User: How does a binder grip an exposed strand, whose backbone needs hydrogen-bond partners, next to a helix, on a surface that mixes charged and greasy side chains? That is the problem at this site on a Bacillaceae acylphosphatase.

The target: MRKHLTISGRVQGVGFRNSAQMRAKEMNLYGWVQNNDDGTVELEVEGKEERLNTFIQQLDEGLNKFINVEHMEIETMEDYGYDSFQTR

The starting nanobody: QVQLQESGGGLVQAGGSLRLSCTTSGFTSSIFTVSWFRQAPGEEREFVGAIIVNRGIIDYADSVKGRFTISRDNAKNTFYLQMNSLKTEDTAVYYCAADVSGSYNPTSEEKYDYWGQGTQVTVSS

A model of the two together, with the target as the first chain:
């Protein structure tokens, strides 16, 4: 399963991308994370559904005390075949 | 008694729009997730989209992303599925389902104990 996320809130300049990459690697999830010019964070994550769901819940809770997630828009789709998790 | 009731289904031409409603009543626990599923004749029931109530999380199947929108009314007992740019492939019985357990599992239909009866959507070419 693969999920594409667009995340709004206090999510840029607060260590979001680094924290997301570290957590995804710990969980054996693959994909990428990037900042958008509109202040949102864009992320794709691929793996087993229950692990993806846990990861998304952790993102929503904030991976560090400086992150504040206000909204997530998610698209659920089939695997692409990522083999790493990269900050872009 | 706990009830989910879908409404707003009908016949629409391809390219048209419909808004489905899911009215909830009789819940003693806070609803955590409301999801929409659909089943076409001869097909398995498939995920359409979900809203995680009070968390600002909305999840869509890729087949409907950008065409369908999930929202909730201010009274918090009605959930909407706005369906735009409808295609003949969207023809199905549409169901709403609710989860009160508090776990994030929007696509897993076995996690929902509360289901509506369904509403037919038919998209003509």
């Amino acid at each position: 399963m693969r999920k594409h996320l667009t995340i709004s809130g206090r999510v840029q300049g607060v260590g979001f991308r680094n924290s997301a990459q570290m957590r995804a690697k710990e969980m054996n999830l693959y994909g990428w994370v990037q900042n958008n010019d509109d202040g949102t964070v864009e992320l794709e994550v691929e793996g087993k559904e229950e692990r993806l769901n846990t990861f998304i819940q952790q993102l929503d809770e904030g991976l560090n005390k400086f992150i504040n997630v206000e909204h997530m828009e998610i698209e659920t789709m089939e695997d692409y075949g990522y083999d790493s998790f990269q900050t872009r | 008694q706990v009830q989910l009731q879908e409404s707003g289904g009908g016949l629409v031409q391809a390219g048209g729009s419909l808004r489905l409603s899911c009215t909830t009543s009789g819940f003693t626990s806070s609803i955590f997730t409301v999801s929409w599923f659909r089943q076409a004749p001869g097909e398995e029931r498939e995920f359409v989209g979900a809203i995680i109530v009070n968390r600002g999380i909305i999840d869509y199947a890729d087949s409907v992303k950008g065409r369908f929108t999930i929202s909730r009314d201010n009274a918090k007992n009605t959930f909407y599925l706005q369906m735009n740019s409808l295609k003949t492939e969207d023809t199905a019985v549409y169901y709403c389902a609710a989860d009160v357990s508090g776990s994030y599992n929007p696509t897993s239909e076995e996690k929902y104990d509360y289901w509506g009866q369904g509403t037919q959507v038919t998209v003509s070419s």

Model: The nanobody lays CDR2 and the adjoining framework along the target strand, backbone to backbone, while CDR3 meets the helix. All structures and outcomes here come from computation, not experiment. Numbering is sequential along each chain, with no antibody scheme.

User: What does I57->Y do in the binder's CDR2?

Model: I57 rests against target D60, M72 and I74. The mutant underperforms the start badly in silico, and no reliable complex is predicted. The ring is probably too large for that space.

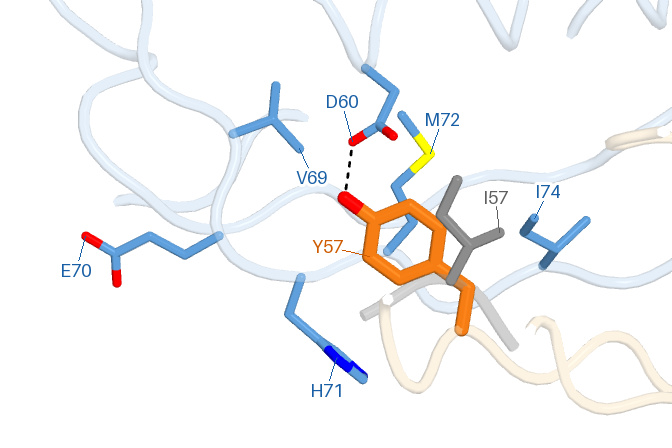
I57->Y near target D60, M72 and I74, with the old side chain gray, the new one orange and target residues blue. These views use one predicted model apiece and draw its polar contacts as dashes; a bond that most other predictions lack is treated as absent in the text.

User: And S108->P in CDR3?

Model: S108 only grazes target E49. This mutant also falls far below the start in silico. Proline still grazes E49, but among other shifts, binder G56 loses its backbone bond to target M72. A stiffened loop may alter how the nanobody sits.

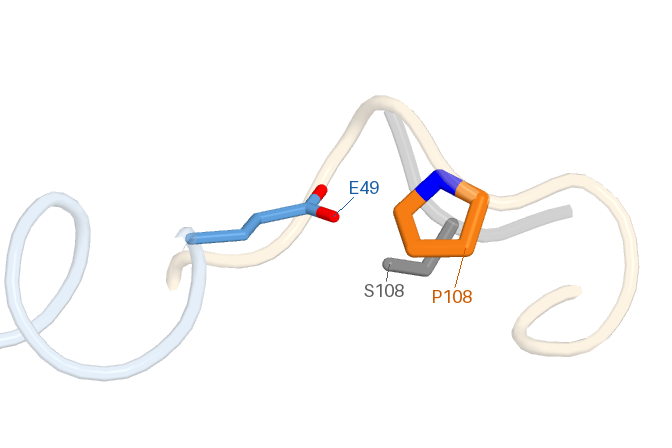
S108->P beside target E49.

User: What about Y104->W with T107->V?

Model: Y104 contacts target N53 and I56, and T107 hydrogen-bonds to target E49. The pair underperforms heavily in silico, with no dependable binding pose. Either added bulk or a lost hydroxyl could be responsible.

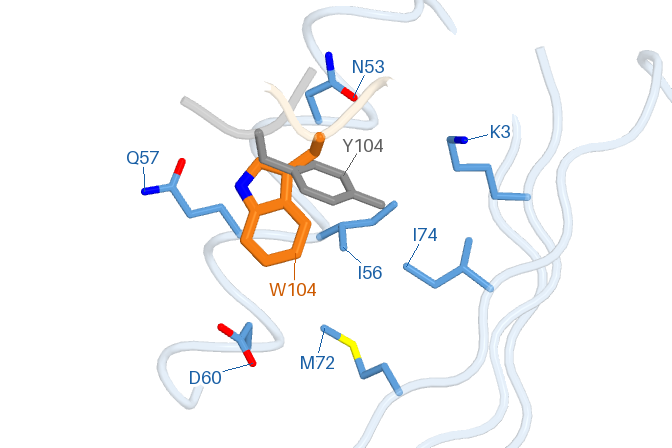
Y104->W among target N53, I56, Q57 and D60.

User: How does I58->L fare?

Model: I58 touches target H71, and its backbone pairs with target M72 and I74. In silico the mutant is level with the start, which stays the current lead. Leucine keeps only the I74 bond, but gains elsewhere, such as binder Y104 bonding to target D60, may compensate.

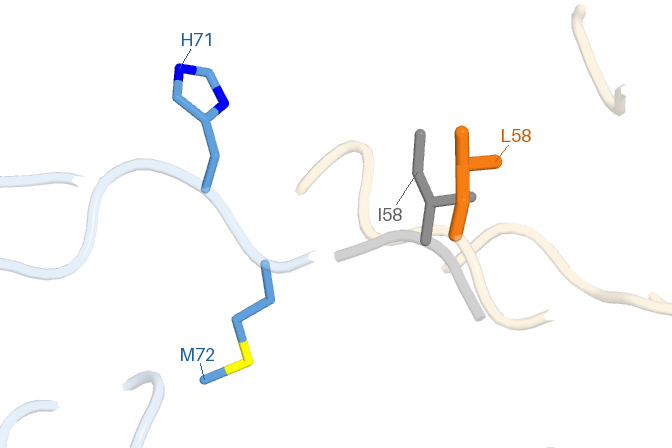
I58->L beside target H71 and M72.

User: And I58->M?

Model: This replaces the same isoleucine beside target H71. It outperforms the start in silico and becomes the current lead. Methionine gives up the H71 contact but keeps the pairing with target M72 and I74, and binder T107 reaches target M1. It may suit the paired strand better, though the contacts do not show why.

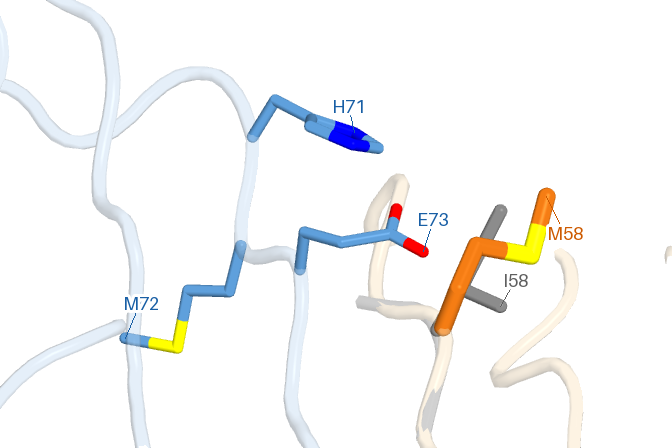
I58->M near target H71, M72 and E73.

User: What happens on adding G56->S?

Model: G56 bonds through its backbone to target H71 and M72. The mutant outperforms the current lead in silico, so serine is carried forward. The backbone bonds remain, and the new side chain touches and hydrogen-bonds to H71, which likely explains the gain.

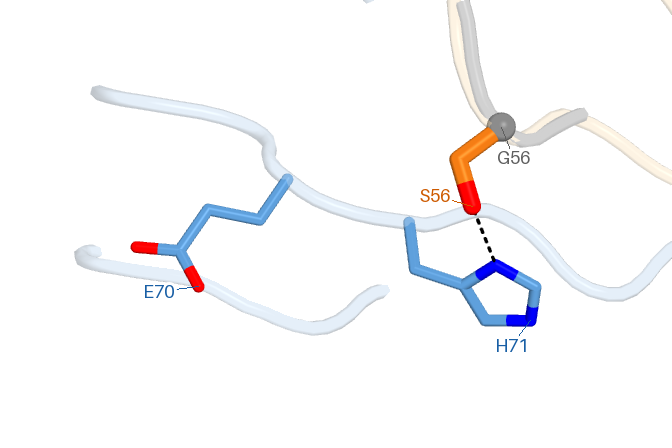
G56->S beside target E70 and H71.

User: How about I57->R?

Model: I57 still lies against target D60, M72 and I74. Arginine underperforms by a wide margin in silico and yields no trustworthy pose. Despite the nearby acid, this partly greasy spot seems to prefer a compact hydrophobic residue, consistent with the tyrosine result.

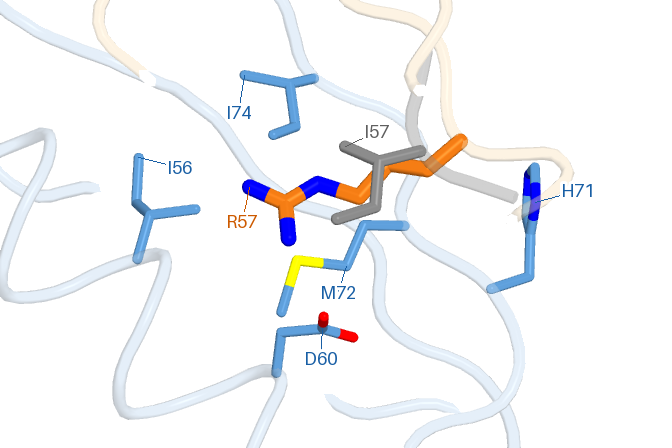
I57->R laid onto the earlier design's pose, near target D60, M72 and I74.

User: What does P106->M do in CDR3?

Model: P106 brushes target K3 and N53. In silico this mutant outperforms the current lead and replaces it. Methionine only skims target I74, but binder Y104 now touches and hydrogen-bonds to target D60, while some contacts with target N53 are lost. Removing proline may let the loop settle differently.

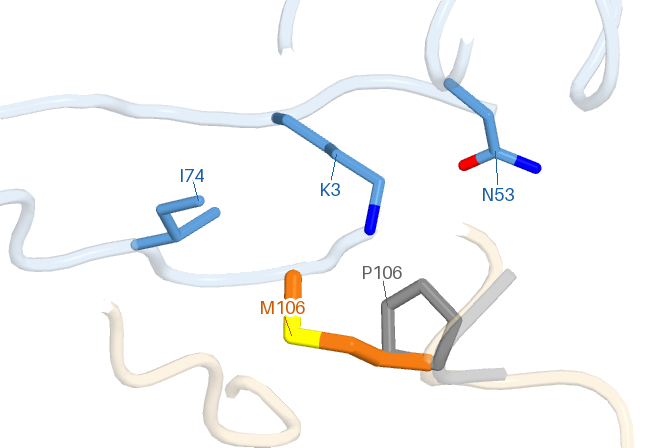
P106->M near target K3, N53 and I74.

User: And R55->F in CDR2?

Model: R55 forms a salt bridge with target D60 and a hydrogen bond to the backbone of target V69. The mutant underperforms severely in silico, with no reliable pose. Phenylalanine's side chain can supply neither interaction, which is the likely cause.

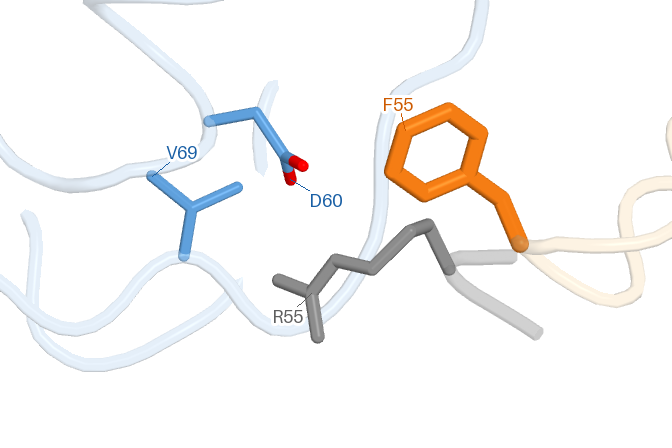
R55->F beside target D60 and V69.

User: What about R55->I?

Model: The same arginine, linking target D60 and V69, is replaced. Again the mutant greatly underperforms in silico and cannot be placed with confidence. A smaller hydrophobic residue fares no better, suggesting that charge and reach matter here.

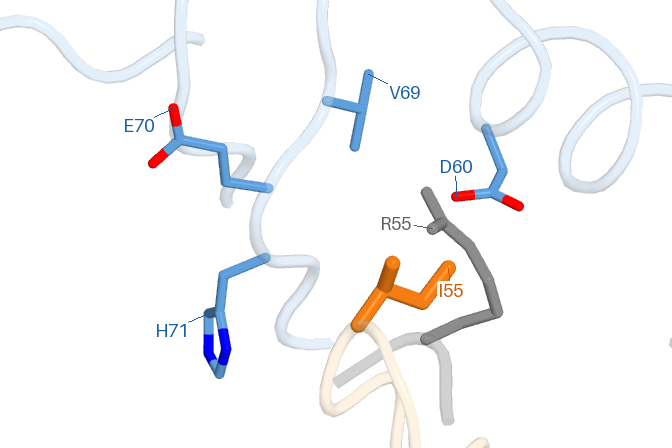
R55->I near target D60, V69, E70 and H71.

User: And R55->H together with D59->Q?

Model: Besides that arginine, this changes D59, which salt-bridges target K3, touches I74 and hydrogen-bonds to T76. In silico the pair underperforms sharply. Histidine still bonds to target D60 and V69, and glutamine to T76, but both salt bridges and part of the backbone pairing disappear. Lost charge is a plausible cause, though the mutations' shares cannot be separated.

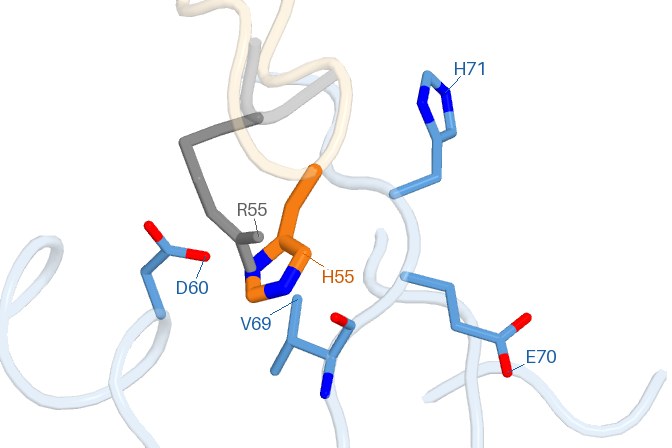
R55->H near target D60, V69 and E70.

User: What does D59->G do alone?

Model: It removes the side chain that meets target K3, I74 and T76. The mutant underperforms the current lead in silico. Glycine keeps only a faint touch on I74, so the missing salt bridge and hydrogen bonds probably account for the drop.

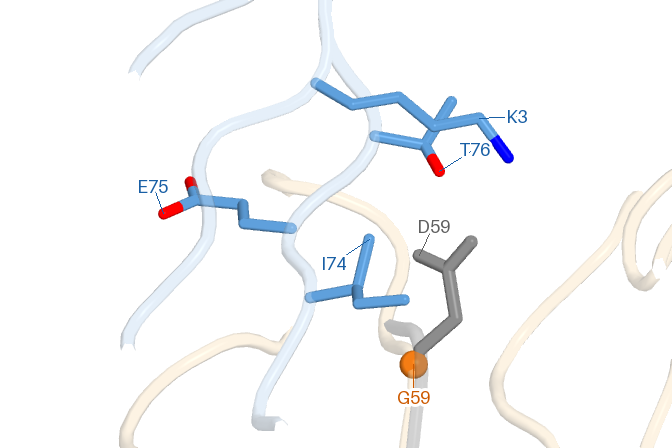
D59->G near target K3, I74 and T76.

User: How about V53->P with M58->Y?

Model: Binder V53 has no lasting target contact, and M58 pairs with the backbone of target M72 and I74. The combination outperforms in silico and becomes the current lead. Tyrosine keeps the pairing and leans on target H71, while proline makes no steady contact. The ring's packing or a preshaped CDR2 could help, but neither mutation can be credited alone.

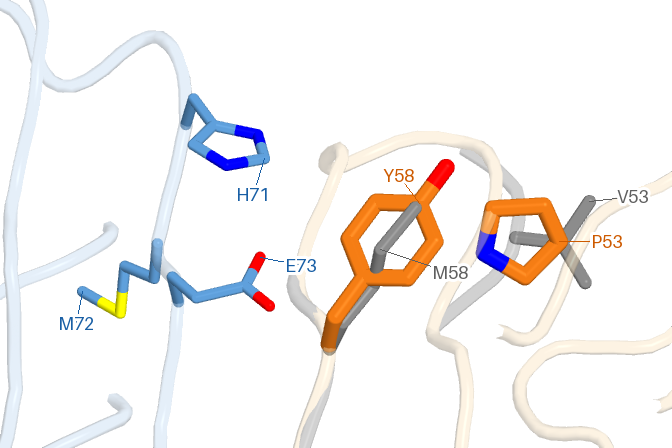
M58->Y and V53->P, with target H71, M72 and E73.

User: And Y58->P?

Model: Y58 touches target H71 and pairs with M72 and I74. Proline underperforms drastically in silico, leaving no credible pose. It lacks a backbone NH and fits strands poorly, so it probably breaks the pairing.

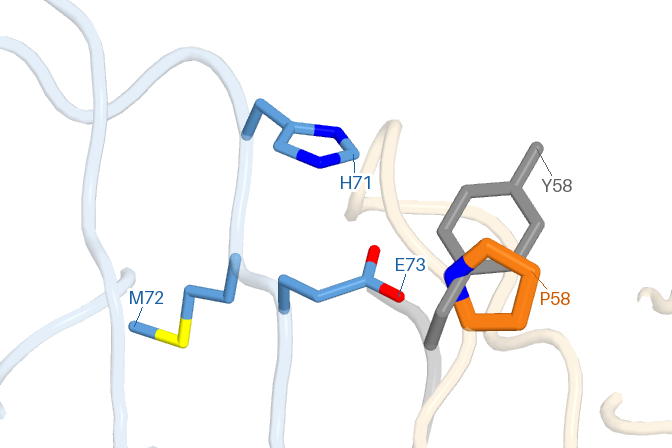
Y58->P laid onto the earlier design's pose, near target H71, M72 and E73.

User: What about N105->Q in CDR3?

Model: N105 sits against target N53. The mutant ties with the current lead in silico and is not kept. Glutamine hydrogen-bonds to N53 and reaches target E50, but such polar contacts may gain little over contact with water.

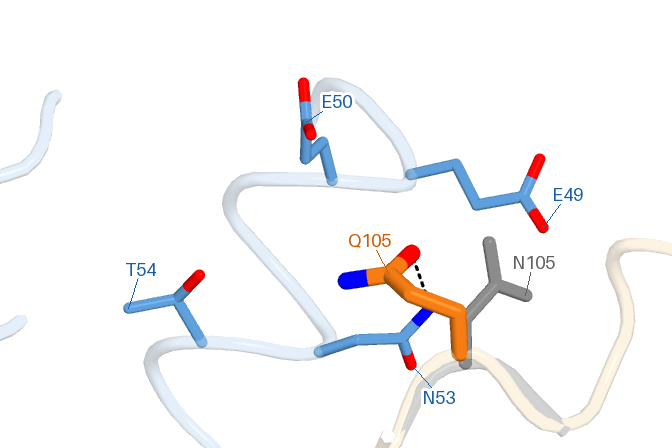
N105->Q near target E49, E50 and N53.

User: How does Y58->I fare?

Model: This swaps the ring against target H71 for the starting residue. Performance in silico is about unchanged, so tyrosine stays. Isoleucine also touches H71 and preserves the pairing. The ring therefore seems dispensable, which hints that binder P53 contributes to the earlier gain.

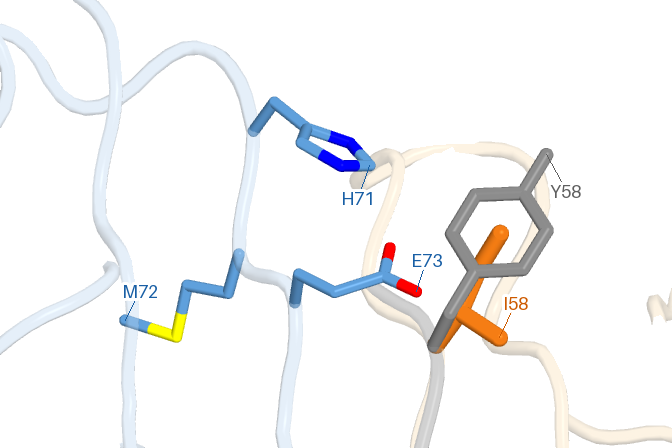
Y58->I near target H71, M72 and E73.

User: And N105->S?

Model: This shortens the side chain resting on target N53. The mutant matches the current lead in silico without displacing it. Serine hydrogen-bonds to N53, and the position appears tolerant of polar residues of different lengths.

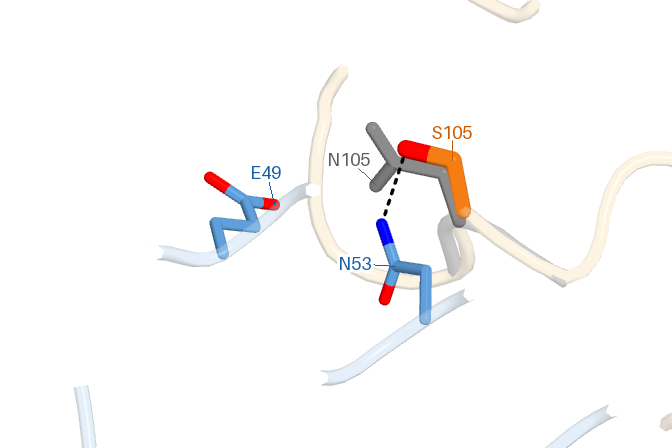
N105->S beside target E49 and N53.

User: Which design is best overall?

Model: The one carrying V53->P, G56->S, I58->Y and P106->M. It far outperforms the start in silico, and its interface is predicted with confidence.

Its sequence: QVQLQESGGGLVQAGGSLRLSCTTSGFTSSIFTVSWFRQAPGEEREFVGAIIPNRSIYDYADSVKGRFTISRDNAKNTFYLQMNSLKTEDTAVYYCAADVSGSYNMTSEEKYDYWGQGTQVTVSS

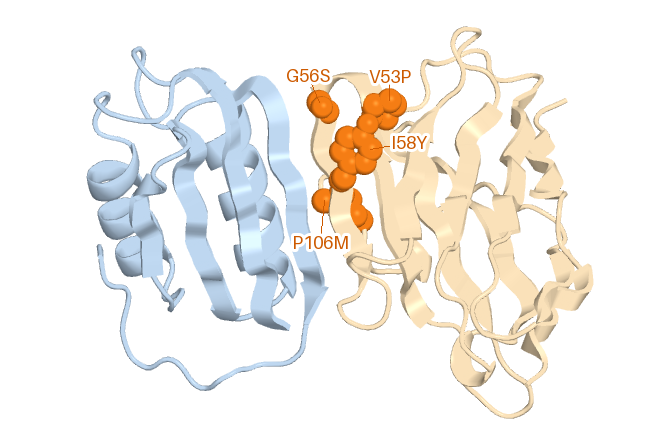
The whole final complex, with the target pale blue, the binder pale orange and side chains that differ from the start as orange spheres.

User: So what does this target want from a binder?

Model: The predictions favor a strand that pairs with target M72, I74 and T76 through the backbone of binder positions 56, 58, 60 and 62. Along it, they favor arginine at 55 for target D60, serine at 56 for target H71, a compact hydrophobic isoleucine at 57 against target M72, and aspartate at 59 for target K3 and T76. Binder position 58 accepts several hydrophobic side chains.

In CDR3, they favor methionine over proline at 106 and allow several polar residues at 105. They also support keeping Y104 and T107 against the target helix, although those are changed only together.

The things to avoid in the binder are proline at 58 or 108, large or charged residues at 57, and loss of the charges at 55 and 59. Extra hydrogen bonds alone do not guarantee stronger predicted binding.